Researcher: The target is an HTH arsR-type domain-containing protein: MKDDEPYLLDDPDRLKALAHPMRRAMLTHLNVHGPATSTTLGELLGAKTGTTSYHLRQLEKYGFIEEIPERSTGRERWWRRAKVPRDLRLPTPDQVAPEDRAVLEEFHRVGYEEDRALFERFPAAYRADPGWARGSRGLARMTREELDAFYEEYIALLLRYSRPADEAPPDARPVHVRLFTLPADES

The starting nanobody, numbered sequentially along its chain, is: DVQLVESGGGLVQPGGSLRLSCAASGFTDRLYALGWFRQAPGKEREFIGAIDVWFDDTLYADSEQGRFTISRDNSKNTLYLQMNSLRPEDTAVYYCAKLKEDDYGFDSAEDYDYWGQGTLVTVSS

Co-folded model of the target and the binder:
């Protein structure tokens, strides 16, 4: 299938839209729980109506969410995640203009805080349910070329399970997955 | 140190216009937004609007009816509030403010950690 081809997220405005913790949290909620109202998202994030509406409109403007007009009757607006490429890749700093590198840096800072928060939750989650919360530790010895190949195999493996809720078995649960590699011989 | 200095206030007749400025400097933490608030005599501080410094997009209070425009000169770190069709009920001290580093709301005074000393706008015939 061709919809698994890598898509590089290098548009600075789309990066700006995701370089914000509240907007990232809204997207995560929509990915994990499906469609939600402005009220639900605002209550989850402790945000007032004006703030909530602003962030939702930014996400909509840049193509990350869409309104469900047939459900948005009366007082409530309903939002869902827009379809995005399943293999979404982030640029390296040299793949964006110099003036946009600060945006990319903030995008990553927000992402690193999300990753730190997930890791902080892991020990308690593992104690509560080791069937769903799993970790692994290892040391590998790789050339750069071998690491590149390993990374692509990992992404391919992840993509086999990266499907929308309506394409997954009914008992499937959303699972956060993260991979990091670091050279082990540096200061 | 963060410093915010408002200017441009004064006495104006109903129906008139004023442009307020806020010179901002000394940011050492992350900056997502700058906002305008006002406080009328005997009232609580009221949100007017804010500008997102990444997009230069603006958010206005629901009560604003298109008379006020927020803009920013990114080369001078200056925030502006253009006020048109002024009414006596717009009489207030106007403040600019900086959003807290770790807070991403825009529309509550509690979201902001640095404030200017304010500039008085009096609308009177």
């Amino acid at each position: 299938m061709k919809d698994d081809e890598p898509y590089l997220l290098d548009d600075p405005d789309r990066l700006k839209a995701l370089a914000h913790p509240m907007r990232r949290a809204m997207l995560t909620h929509l990915n994990v729980h499906g469609p939600a109202t402005s009220t639900t998202l605002g209550e989850l994030l402790g945000a007032k109506t004006g703030t909530t509406s602003y962030h939702l409109r930014q996400l909509e403007k840049y193509g990350f969410i869409e309104e469900i007009p047939e459900r948005s009757t009366g007082r409530e607006r309903w939002w869902r995640r827009a379809k995005v490429p399943r293999d979404l890749r982030l640029p390296t700093p040299d793949q964006v203009a110099p003036e946009d590198r600060a945006v990319l840096e903030e995008f990553h800072r927000v992402g690193y805080e999300e990753d730190r928060a997930l890791f902080e939750r892991f020990p308690a989650a593992y104690r509560a349910d080791p069937g769903w919360a799993r970790g692994s530790r290892g040391l590998a010895r790789m050339t750069r070329e071998e690491l590149d190949a390993f990374y692509e195999e990992y992404i391919a493996l992840l993509l086999r399970y990266s499907r929308p809720a309506d394409e997954a078995p009914p008992d499937a649960r959303p699972v956060h997955v993260r991979l990091f590699t670091l050279p082990a011989d540096e200061s | 140190d963060v410093q915010l200095v408002e200017s441009g206030g004064g006495l104006v007749q109903p129906g008139g216009s004023l442009r307020l400025s806020c010179a901002a400097s000394g940011f050492t933490d992350r900056l997502y937004a700058l906002g305008w608030f006002r406080q009328a005599p005997g009232k609580e501080r009221e949100f007017i609007g804010a500008i997102d410094v990444w997009f230069d997009d603006t958010l206005y209070a629901d009560s604003e009816q298109g008379r006020f425009t927020i803009s920013r000169d990114n080369s001078k770190n200056t925030l502006y509030l253009q006020m048109n069709s002024l009414r006596p009920e717009d009489t207030a001290v106007y403040y600019c403010a900086k959003l807290k580093e770790d807070d991403y709301g825009f529309d509550s005074a509690e979201d902001y950690d640095y404030w200017g000393q304010g500039t008085l706008v009096t609308v009177s015939s």

Modeller: Every structure and binding outcome discussed here comes from computational prediction, with nothing measured.

Researcher: Where does the binder's L59G variant, in CDR2, land relative to the starting sequence?

Modeller: Below it in predicted binding. L59 rests against the target's G50 and Y54, and with glycine the complex cannot be modelled reliably. Removing the side chain probably takes away useful nonpolar contact.

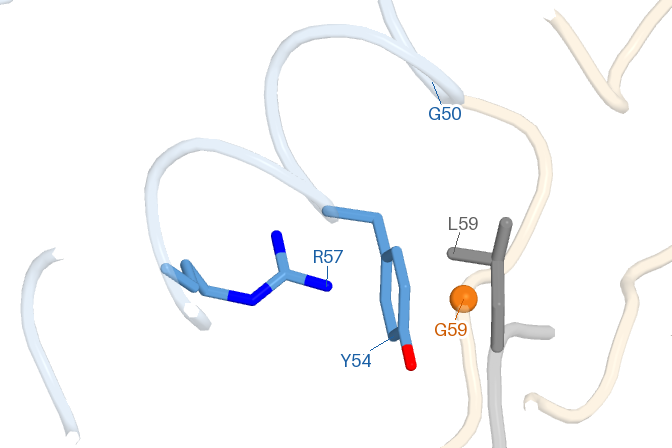
L59G, with the old side chain in gray, the new residue in orange and target residues G50, Y54 and R57 in blue. Throughout, dashed lines are the polar contacts of just the one model drawn; the text goes by what most predictions agree on, which may be fewer bonds.

Researcher: If we swap in F55M, also in CDR2, does the binder hold on any differently?

Modeller: Yes, it is predicted to hold on far better, and this becomes the parent sequence. Phenylalanine touches the target's D13, K16, A17 and Y62. Methionine gives up D13 but adds R23 and Q58, suggesting that a flexible chain fits better among these helical residues. Nearby, binder D57 gains a salt bridge to target R57, and the backbone of binder T58 hydrogen-bonds to that same residue.

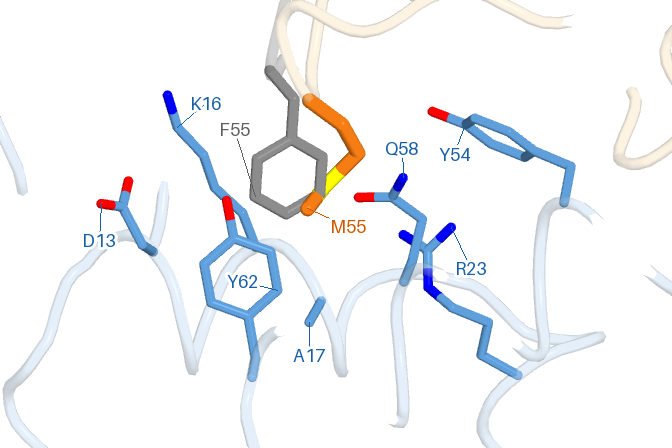
F55M among target residues D13, K16, A17, R23, Y54, Q58 and Y62.

Researcher: What consequence does the neighbouring substitution W54L have for binding?

Modeller: Predicted binding becomes weaker. Tryptophan spans the target's K16, A19, V103 and E106 and hydrogen-bonds to the K16 backbone. Leucine reaches only K16, so it seems too small to cover this patch.

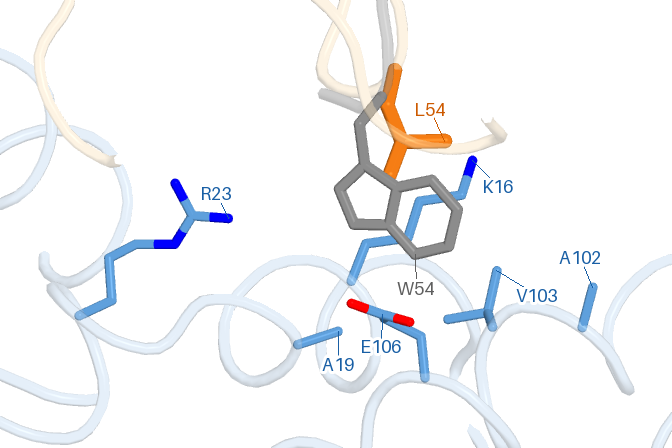
W54L with target residues including K16, A19, V103 and E106.

Researcher: Which way does affinity move with D52L, in CDR2?

Modeller: Sharply downward, in the prediction. D52 lies against the target's Y54 and hydrogen-bonds to it. The variant yields no trustworthy binding arrangement, plausibly because a leucine side chain cannot make that bond.

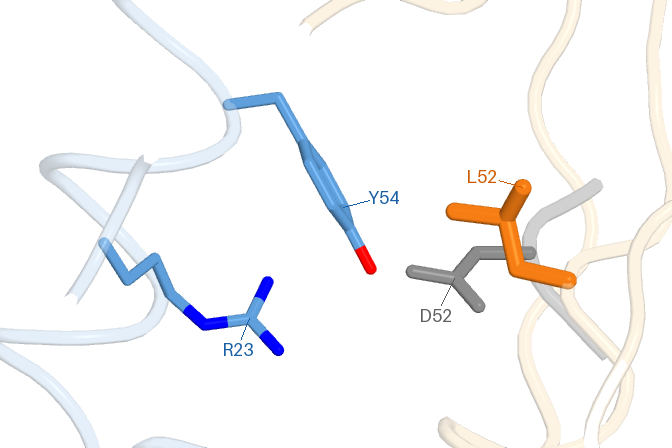
D52L beside target residues R23 and Y54.

Researcher: For F106K, in CDR3, what is the direction of any change?

Modeller: Downward: computed binding deteriorates greatly. F106 sits against the target's Y54 and H55, with its backbone hydrogen-bonded to T51. Lysine only grazes this surface, and binder Y104 and D107 each lose a hydrogen bond. The aromatic ring may help seat the surrounding loop.

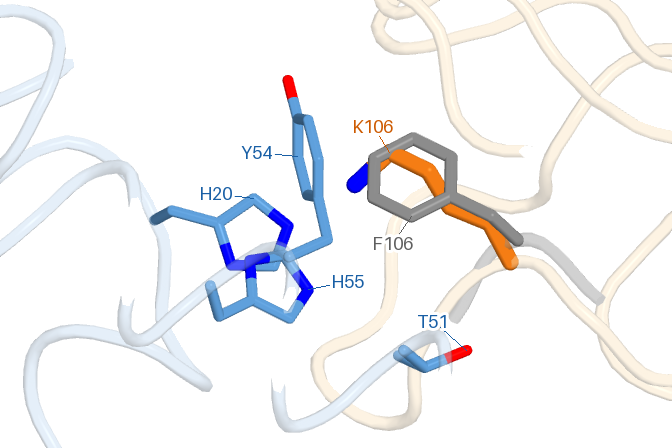
F106K with target residues H20, T51, Y54 and H55.

Researcher: Where does D57N, in CDR2, land relative to the parent sequence?

Modeller: Below it, as modelled. Aspartate forms salt bridges with the target's R57 and K61 and a hydrogen bond to Q58. Asparagine loses all of these and keeps only the contact with target Y54. Since the two side chains are similar in shape, the negative charge probably matters.

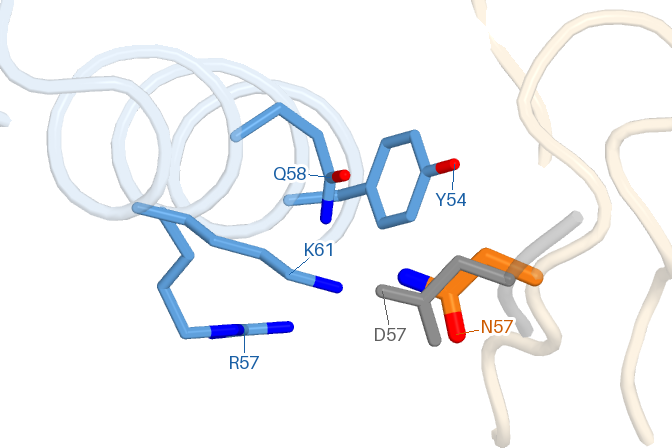
D57N facing target residues Y54, R57, Q58 and K61.

Researcher: With Y32R, in CDR1, does the binder's hold change?

Modeller: Yes, it is expected to hold on better, so Y32R joins F55M in the parent sequence. Tyrosine hydrogen-bonds to target E106, whereas arginine bonds to the backbone of A19, in a target loop, despite approaching the positive R23. Binder Y104 gains hydrogen bonds to target H20 and E106, while binder W54, Y104 and F106 each lose an earlier one. With so much rearranged, no single contact clearly explains the gain.

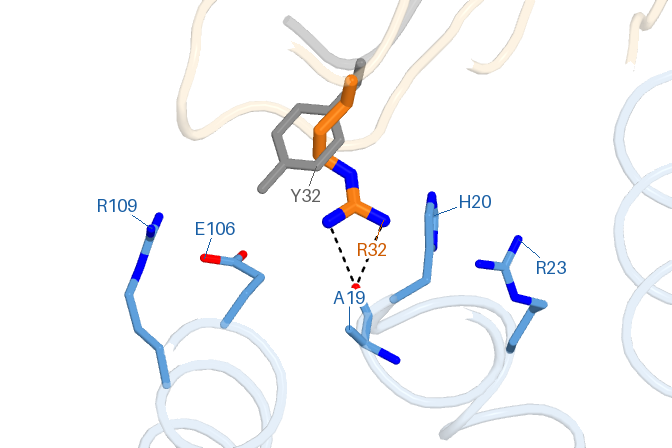
Y32R with target residues A19, H20, R23, E106 and R109.

Researcher: What does D57Q do to binding in this parent sequence?

Modeller: It weakens predicted binding. Glutamine still touches target Y54 but lacks aspartate's hydrogen bond to Q58, and the backbone bond from binder T58 to target R57 goes too. A longer, neutral polar group appears to be a poor stand-in for the acid.

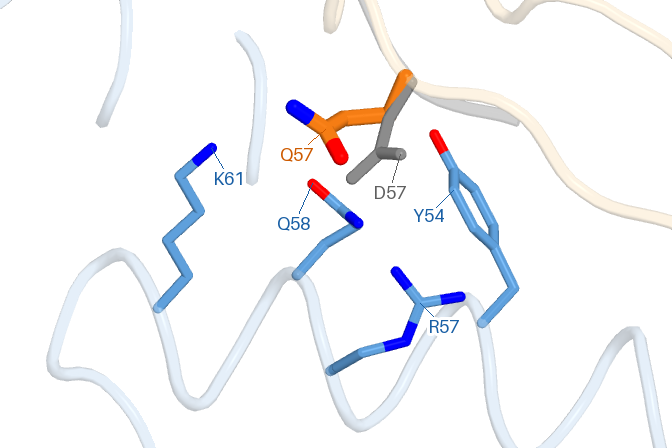
D57Q beside target residues Y54, R57, Q58 and K61.

Researcher: Which direction does affinity take with M55F, restoring the original residue?

Modeller: Downward, by the prediction. Phenylalanine keeps the target's K16, A17 and Y62 but misses R23 and Q58. That supports the idea that methionine's reach is useful, with either tyrosine or arginine at binder position 32.

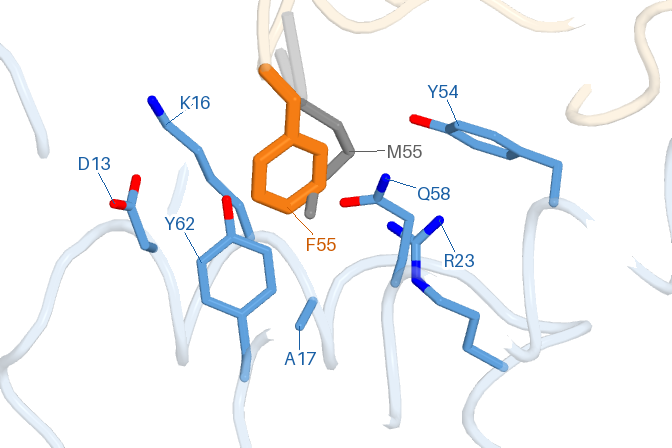
M55F with target residues including K16, A17, R23, Q58 and Y62.

Researcher: For M55D, which way does binding shift, if at all?

Modeller: Steeply downward in the models, which give no dependable placement for the binder. Methionine fills the space among the target's K16, A17, R23, Q58 and Y62. Despite the positive residues there, a short, charged side chain probably cannot replace that nonpolar packing.

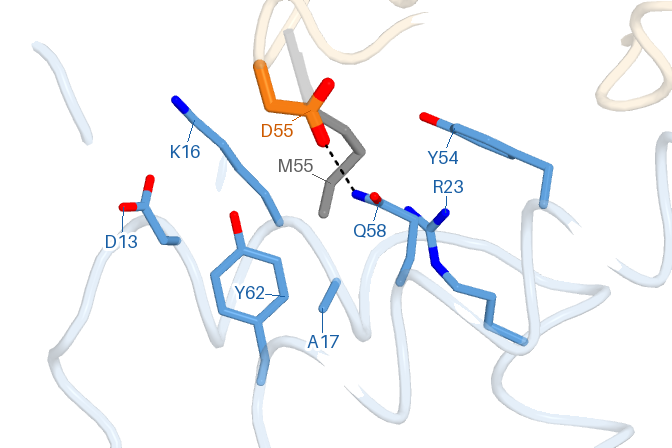
M55D among target residues including K16, A17, R23, Q58 and Y62.

Researcher: Where does D57I stand against the parent sequence?

Modeller: Far below it in predicted binding. The complex is too uncertain to describe new contacts. Isoleucine has neither aspartate's charge nor any side-chain group to bond with target Q58, which may be why it fares worse than the two amides.

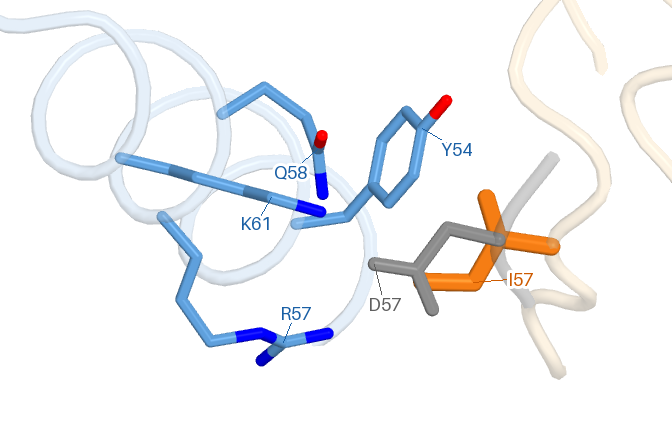
D57I with target residues Y54, R57, Q58 and K61.

Researcher: If we swap in W54L now that R32 is present, does the binder hold on differently?

Modeller: Yes, its predicted hold loosens. Leucine again touches only target K16, giving up tryptophan's contacts with V103 and E106. Binder R32 also loses its bond to target A19. The broad ring seems valuable in both backgrounds.

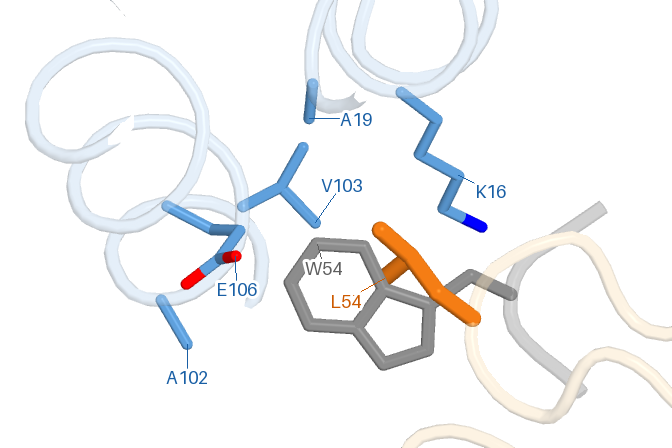
W54L with target residues K16, A19, A102, V103 and E106.

Researcher: And what consequence does D52L have in this background?

Modeller: Computed binding becomes much weaker. Aspartate still hydrogen-bonds to target Y54 in the parent sequence, and leucine again leaves the complex without a reliable structure. This position likely needs a polar partner for the tyrosine.

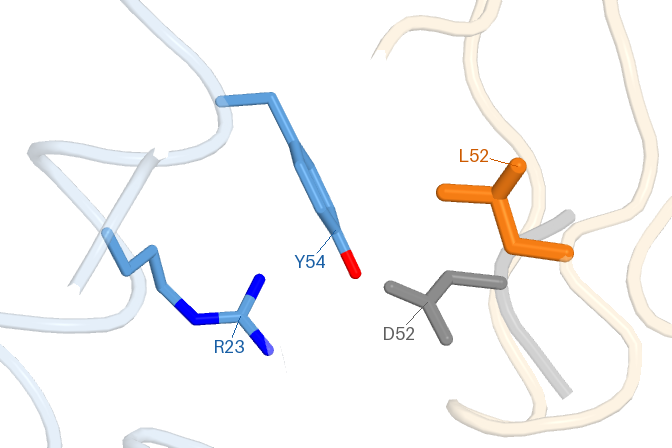
D52L near target residues R23 and Y54.

Researcher: Which way does affinity move with D102R, in CDR3?

Modeller: Predicted affinity stays about where it is, and the substitution is not kept. D102 forms a salt bridge with target R109; arginine still touches R109 but puts like charges together. Meanwhile, binder R30 is no longer close to R109 and pairs with target E105. That may compensate, or the original bridge may contribute little.

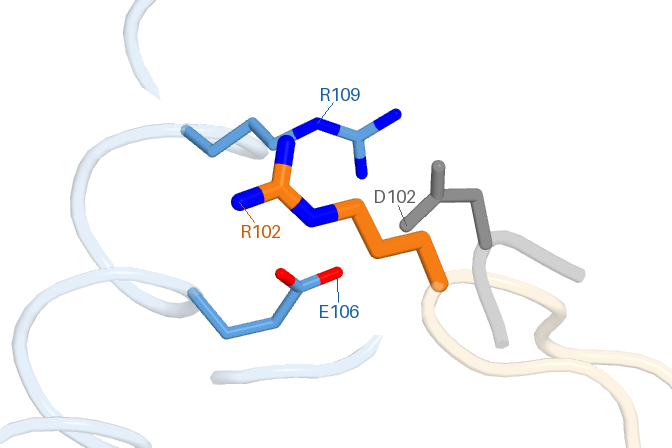
D102R beside target residues E106 and R109.

Researcher: For T58Q, in CDR2, is there a change in either direction?

Modeller: No appreciable change is predicted, so threonine stays. Both residues hydrogen-bond to target R57 through their backbone, which presumably makes the side chain less important.

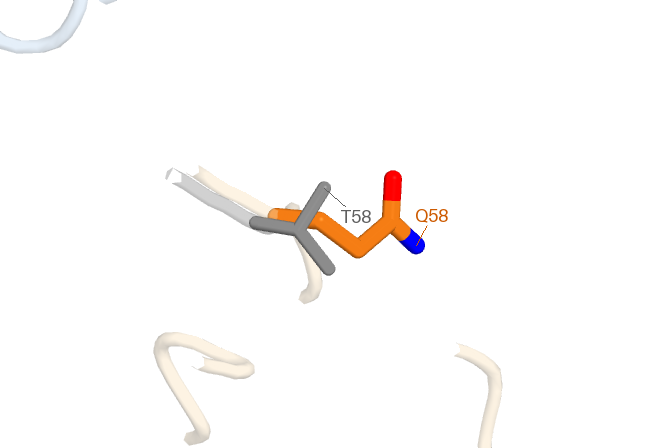
Close-up of T58Q in the binder.

Researcher: Where does Y104R, in CDR3, land relative to the parent sequence?

Modeller: About on par in predicted binding, and the parent sequence is retained. Tyrosine contacts the target's H20, P21, E106 and V110, whereas arginine just brushes M22 and T51. Binder R32 trades its bond to target A19 for a salt bridge with E106, binder W54 regains its bond to the target's K16 backbone, and binder D103 meets target P21. These shifts might offset the loss, but the contacts alone do not explain the tie.

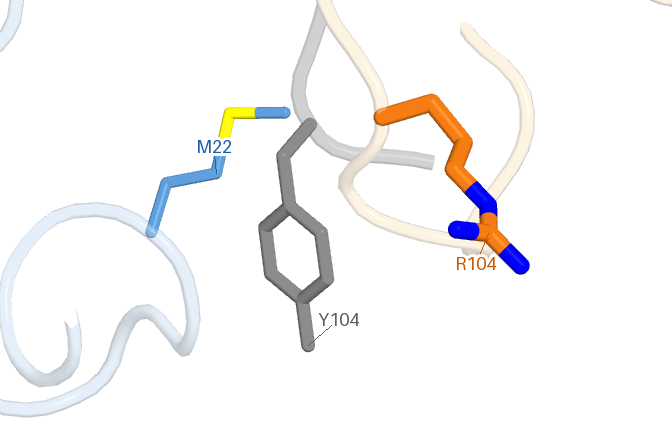
Y104R near target M22, with the old binder laid onto the new pose.

Researcher: If we swap in M55K, does the binder hold on any differently?

Modeller: Yes, it is predicted to hold on far less well, with no credible bound arrangement. Lysine is long and flexible like methionine, but it would bring a positive charge beside the target's K16 and R23. Reach alone appears insufficient here.

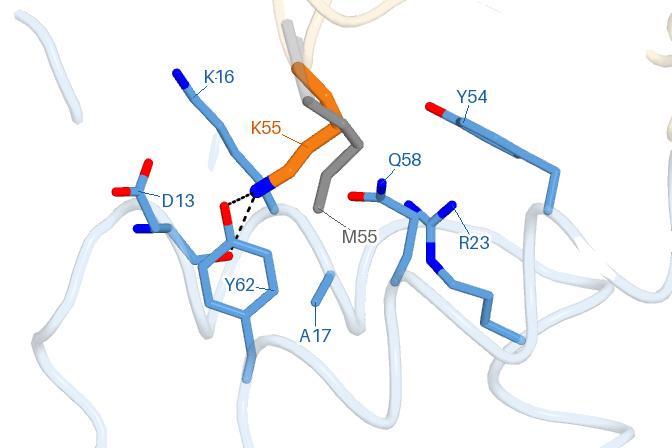
M55K among target residues including K16, A17, R23, Q58 and Y62.

Researcher: Which variant ranks highest overall?

Modeller: Y32R/F55M, whose predicted binding is far better than the starting nanobody's, with moderate confidence in the modelled interface. Its sequence is: DVQLVESGGGLVQPGGSLRLSCAASGFTDRLRALGWFRQAPGKEREFIGAIDVWMDDTLYADSEQGRFTISRDNSKNTLYLQMNSLRPEDTAVYYCAKLKEDDYGFDSAEDYDYWGQGTLVTVSS

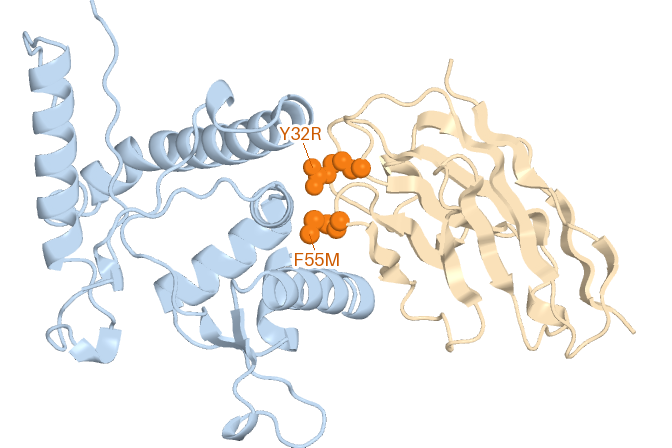
The whole final complex, with the target in pale blue, the binder in pale orange and the Y32R/F55M side chains as orange spheres.

Researcher: What does this target want from a binder?

Modeller: The predictions favor an interface carried largely by CDR2. Binder position 55 does best with flexible, nonpolar methionine, reaching the target's R23 and Q58 as well as K16, A17 and Y62. Phenylalanine is poorer, and either charge is much poorer. Position 54 prefers broad tryptophan to leucine, spanning from target K16 to V103 and E106.

Around the target's Y54, they favor a hydrogen-bonding aspartate at binder position 52, leucine at 59 and the aromatic F106 from CDR3. Aspartate also suits position 57, facing target R57, Q58 and K61. In CDR1, arginine is preferred to tyrosine at 32, though the reason is uncertain.

They argue against leucine at 52, neutral replacements at 57, glycine at 59 and lysine at 106. Positions 58, 102 and 104 each tolerate the one substitution tried, so even a salt bridge or a well-packed ring is not always essential to predicted binding.